# Nanobody variants against a bacterial DUF4160 protein

The target is a bacterial DUF4160 domain-containing protein.

Target sequence: MGTVLRIGAWRVMIYTQDHRPSHVHVVSGAGRAKILLNCPDGPAVPEHARGMDAAILRRLVREIENELTRLCNAWRETHGNF

Starting nanobody, numbered sequentially along the chain: QGQLVESGGGLVQPGGSLRLSCADAGDTSRALMRAWYRQAPGKERELVARITLLGNINYADFVKGRFTISRDNAKSTLYLQMNSLKPEDTAMYYCARRKGIPGAVKVRTYWGQGTRVTVSA

Folding the sequences together gives this model.
Amino acid sequence: MGTVLRIGAWRVMIYTQDHRPSHVHVVSGAGRAKILLNCPDGPAVPEHARGMDAAILRRLVREIENELTRLCNAWRETHGNF
Amino acid sequence: QGQLVESGGGLVQPGGSLRLSCADAGDTSRALMRAWYRQAPGKERELVARITLLGNINYADFVKGRFTISRDNAKSTLYLQMNSLKPEDTAMYYCARRKGIPGAVKVRTYWGQGTRVTVSA
């Protein structure tokens, strides 16, 4: 699975090899983060983050929460459950 | 748990307004999300609105701009302002707090007992 959403220079990705609990990877040339989705209702929770300051991470989490239904559906389509 | 108490429900006519309140006497300092859910007879409980620790607010599609979630952190109180109420909004309304479990990636949800909203002529 590849990119399911873009937030500026950051790609939001779901990997076919990953397992529960539901999450996305957010990557760019500057860094990366793993963000738990807590589908279906959230909240999105960052687990690991590198190459970004706290303000950028907060913005990424906020944008992911705005798209949560779409992302949770993409996770379910890929993995079958949360 | 008995730490969340909803109030403000009642009987209103279509087009009317209600303001729901949720007093949360528990420790909200680690709350990742606070939310309003509803459950109509014969239906599953569904999310109405949520606000996260970072201040991100989302509404279910059926809200269509009619409801506003807000919070007063000093009073540990969550609100739902409901305007332009319709008969299909009739349901038991619950507040919820989702909190991280230390040392785990899971969250725990705490529920109030609910407050009933009835919209009928």

All structures and outcomes here are computed predictions, and none has been measured.

## Round 1: N56E

The replacement N56E, in the binder's CDR2, is predicted to be harmful. Asn56 lies against target Arg62 and Glu65, hydrogen-bonding to Asn66 and the Arg62 backbone. The glutamate variant cannot be placed reliably on the target, so repulsion from Glu65 is only a plausible explanation. The starting design remains the current lead.

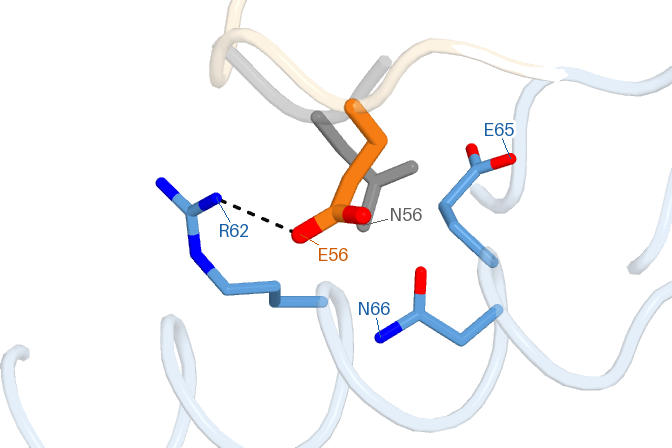
N56E near target Arg62, Glu65 and Asn66, with the old side chain gray, the new one orange and target residues blue. Throughout, dashed lines are the polar contacts of just the one model drawn; the discussion ignores those that don't recur across predictions.

## Round 2: T52K/V105W

Together, T52K in CDR2 and V105W in CDR3 rank far lower than the current lead. Thr52 normally hydrogen-bonds to target Glu65, while Val105 touches target Pro21 and Leu36. Either larger side chain could crowd the interface, but the modelled complex is uncertain and their effects cannot be separated.

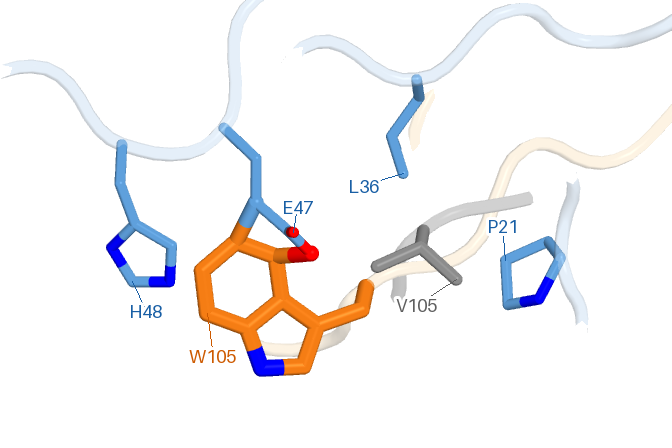
V105W with target Pro21, Leu36, Glu47 and His48.

## Round 3: N56V

With N56V, predicted affinity increases greatly. Valine gives up the asparagine's hydrogen bonds and rests against Arg62, Glu65 and Asn66 on the target helix. Even polar residues have hydrocarbon segments, and these may suit a compact nonpolar neighbour. This variant becomes the current lead.

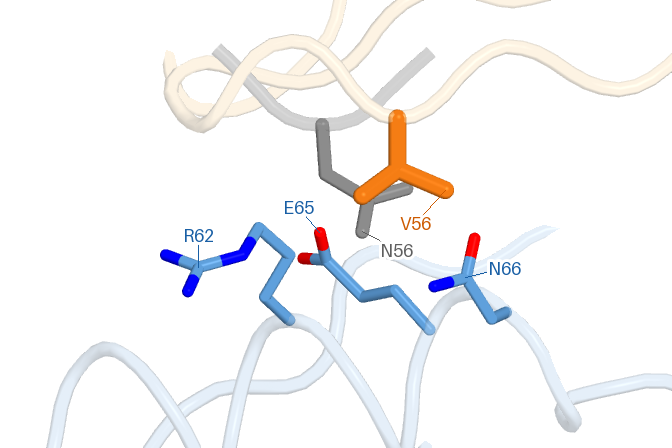
N56V beside target Arg62, Glu65 and Asn66.

## Round 4: G100L

G100L, in CDR3, is expected to enhance affinity. Gly100 has no consistent partner on the target, whereas leucine reaches Val45 on a target strand. Burying these hydrophobic side chains together probably supplies the gain. The current lead now carries N56V/G100L.

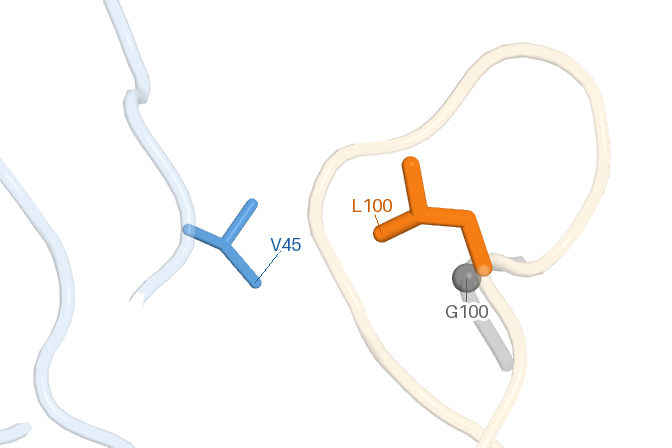
G100L with target Val45.

## Round 5: V56T

The V56T variant is predicted to bind far worse than the current lead. Threonine keeps contact with target Glu65 and Asn66 and adds a hydrogen bond to Glu65, but loses Arg62. Because threonine and valine have similar shapes, the result suggests that the new bond does not repay the cost of taking a hydroxyl out of water.

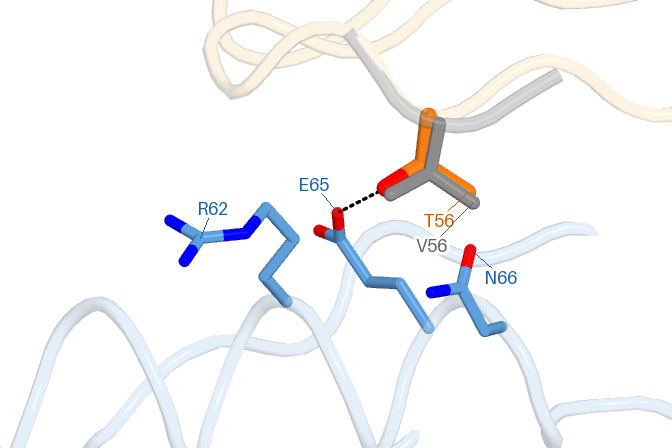
V56T alongside target Arg62, Glu65 and Asn66.

## Round 6: R98K

R98K, in CDR3, is predicted to be harmless, ranking about level with the current lead. Like arginine, lysine hydrogen-bonds to the backbone of target Gly42 and lies against Pro43. Either long, positive side chain seems to serve this target loop. The current lead keeps Arg98.

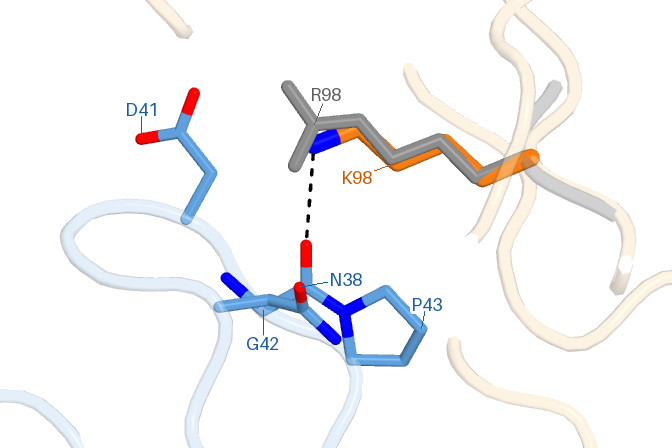
R98K with target Asn38, Asp41, Gly42 and Pro43.

## Round 7: T52R

Predicted affinity decreases sharply with T52R. Arginine might look like a natural partner for target Glu65, but the short threonine already touches and hydrogen-bonds to that residue. No dependable bound arrangement emerges for the variant. Too little room for a long side chain would fit both this result and the one involving Lys52.

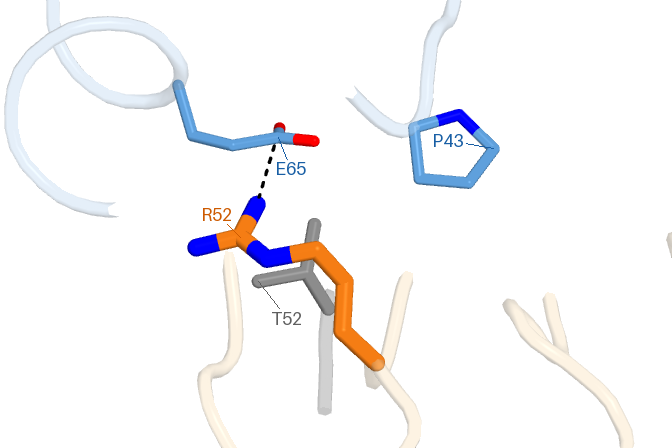
T52R near target Pro43 and Glu65.

## Round 8: V105M

V105M leaves predicted affinity essentially unchanged. In the current lead, Val105 touches target Leu36 and Glu47, and methionine meets the same residues. This strand surface appears to tolerate a longer, flexible side chain without rewarding it, and valine stays.

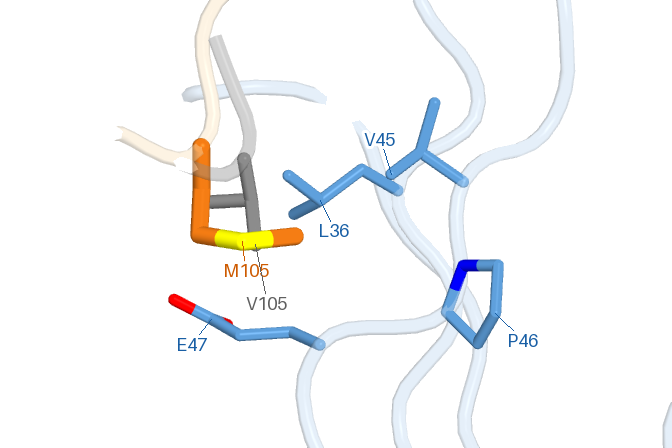
V105M with target Leu36, Val45, Pro46 and Glu47.

## Round 9: L32V/V107Q

Combining L32V in CDR1 with V107Q in CDR3 is expected to reduce affinity greatly. Val32 preserves leucine's contact with target Pro43. Gln107 hydrogen-bonds to target Asn38, where valine only grazes Asn38 and Val45.

Elsewhere, binder Thr52 gains contact with Pro43, but binder Met33, Arg98 and Val105 lose their packing against target Gly42, Pro43 and Glu47, respectively. This suggests a shifted fit, which either replacement could cause.

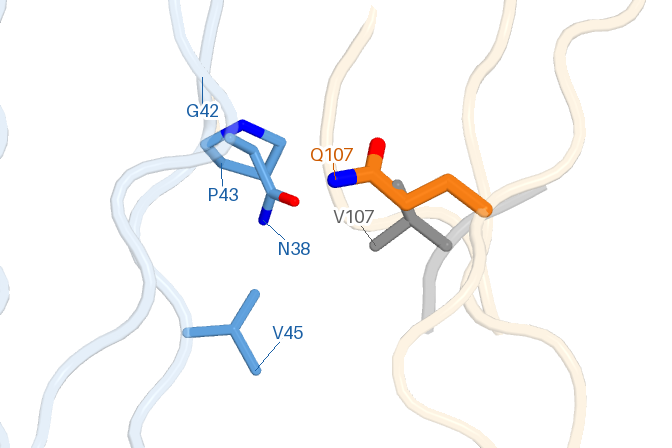
V107Q with target Asn38, Gly42, Pro43 and Val45.

## Round 10: V107H

On its own, V107H ranks far lower than the current lead. Histidine turns valine's light touch on target Asn38 into packing and a hydrogen bond, while binder Met33 again loses target Gly42. A larger polar residue here may engage Asn38 at the expense of the neighbouring fit.

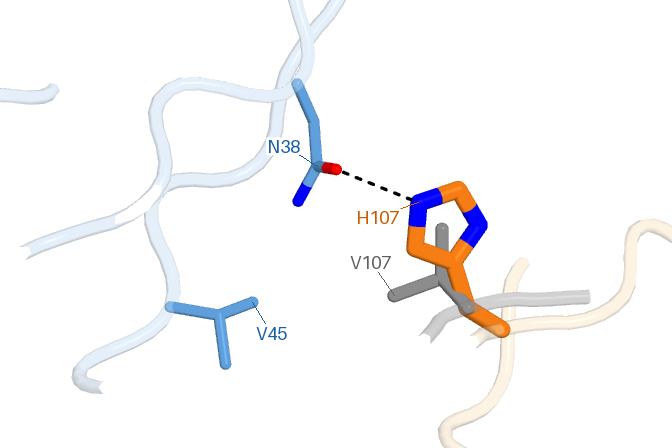
V107H beside target Asn38 and Val45.

## Round 11: L54D/V56T

The CDR2 pair L54D/V56T is predicted to be very harmful. In the current lead, Leu54 covers target Arg58, Val61 and Arg62, and Val56 continues along the same helix. The variant's position is too uncertain to assign contacts. V56T is already very unfavourable alone, so the aspartate's share is unknown.

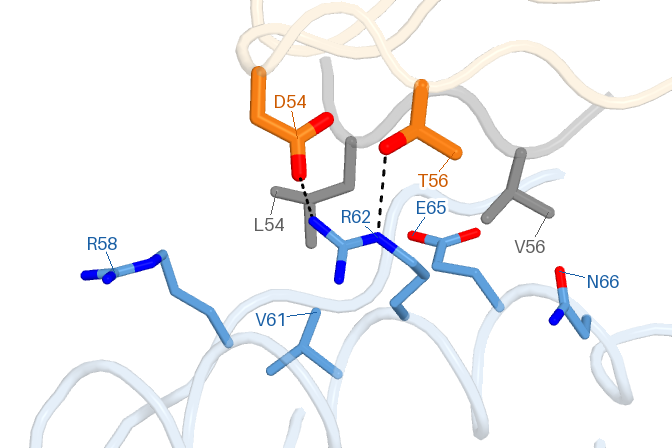
L54D/V56T with target Arg58, Val61, Arg62, Glu65 and Asn66.

## Round 12: V56N

Restoring asparagine through V56N makes predicted affinity decrease steeply. The hydrogen bonds to target Asn66 and the Arg62 backbone return, but valine's packing against those residues disappears, and binder Met33 loses target Gly42. As in round 3, nonpolar fit seems worth more here than hydrogen bonding.

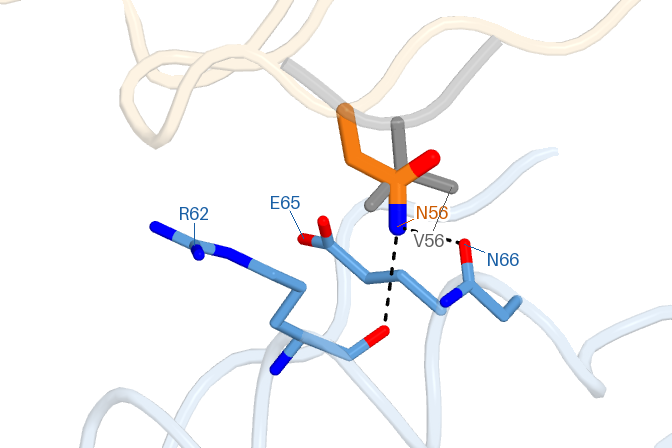
V56N near target Arg62, Glu65 and Asn66.

## Round 13: L100H

With L100H, the nanobody is predicted to bind worse. Both side chains reach target Val45, so the contact itself survives. The more polar histidine ring is probably a poorer match for valine's methyl groups, and the current lead retains leucine.

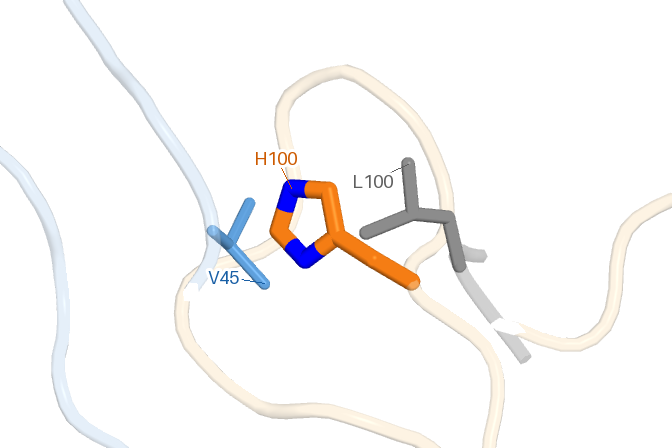
L100H next to target Val45.

## Round 14: L54I

L54I is expected to reduce affinity substantially. Isoleucine keeps contact with target Val61 and Arg62, and its backbone gains a hydrogen bond to Arg62, but it no longer reaches Arg58. These side chains are equally large and both hydrophobic, so their different branching likely matters.

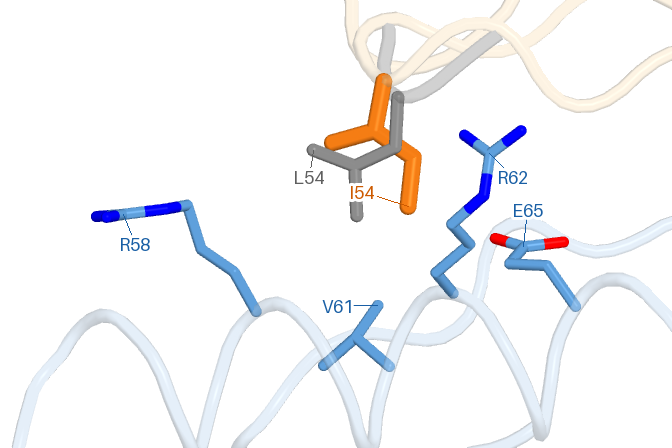
L54I with target Arg58, Val61, Arg62 and Glu65.

## Round 15: M33K

The CDR1 replacement M33K ranks far below the current lead. Met33 lies across the target loop formed by Asp41, Gly42 and Pro43. Lysine yields no trustworthy model of the complex. Burying its charge may cost more than any attraction to Asp41 returns.

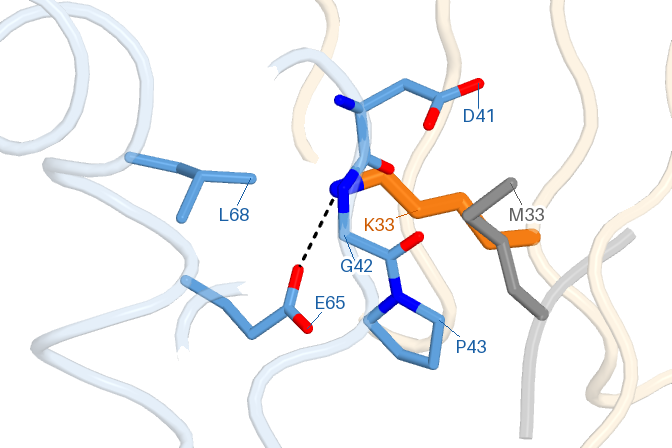
M33K with target Asp41, Gly42, Pro43, Glu65 and Leu68.

## Round 16: R98K/A104T

R98K/A104T, both in CDR3, is predicted to be helpful and joins the current lead. Lys98 preserves the hydrogen bond to the target Gly42 backbone and the contact with Pro43. Since R98K alone makes little difference to the same lead, the gain appears to require A104T, by itself or together with lysine. Neither Ala104 nor Thr104 consistently touches the target, so the contacts do not explain it.

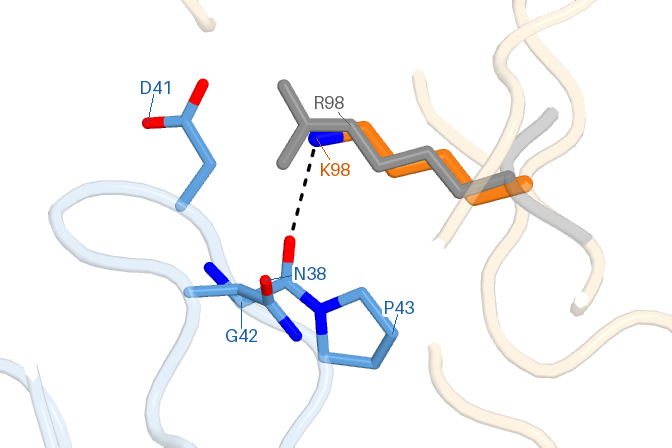
R98K beside target Asn38, Asp41, Gly42 and Pro43.

## The resulting design: N56V/R98K/G100L/A104T

The best design overall carries N56V/R98K/G100L/A104T and ranks far higher than the start, with a confidently predicted interface.

Final sequence: QGQLVESGGGLVQPGGSLRLSCADAGDTSRALMRAWYRQAPGKERELVARITLLGVINYADFVKGRFTISRDNAKSTLYLQMNSLKPEDTAMYYCARKKLIPGTVKVRTYWGQGTRVTVSA

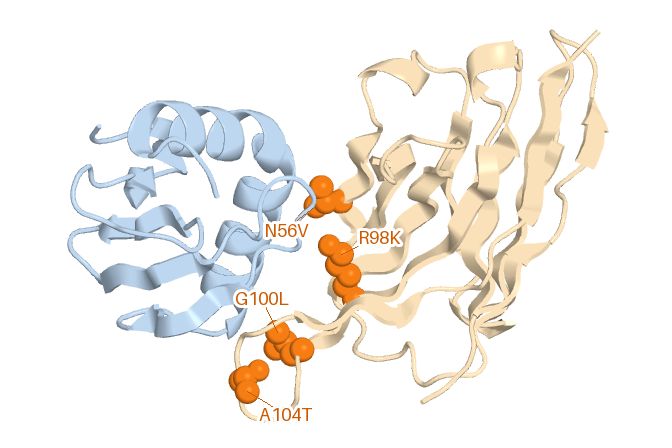
The whole final complex, with the target pale blue, the binder pale orange and side chains that differ from the start as orange spheres.

## What this target wants from a binder

Along the target helix from Arg58 to Asn66, the predictions favour nonpolar side chains of particular shapes: leucine at binder position 54 and valine at 56. Short, polar Thr52 hydrogen-bonds to target Glu65, whose backbone also bonds to binder Arg50, a position left untested.

The target loop from Asp41 to Pro43 is held by uncharged binder Met33 and a long hydrogen-bond donor, lysine or arginine, at 98. Binder Leu32 and Val107 touch Pro43, while the unvaried framework residues Tyr37 and Leu47 meet Asp41. On the target strands, the predictions favour hydrophobic Leu100 against Val45 and accept valine or methionine at binder position 105. Thr104 is favoured alongside Lys98, for no evident structural reason.

The predictions argue against polar residues at binder position 56, isoleucine at 54, arginine at 52, lysine at 33, and histidine at 100 or 107. Across these variants, preserving close packing tends to be favoured over gaining a hydrogen bond at its expense.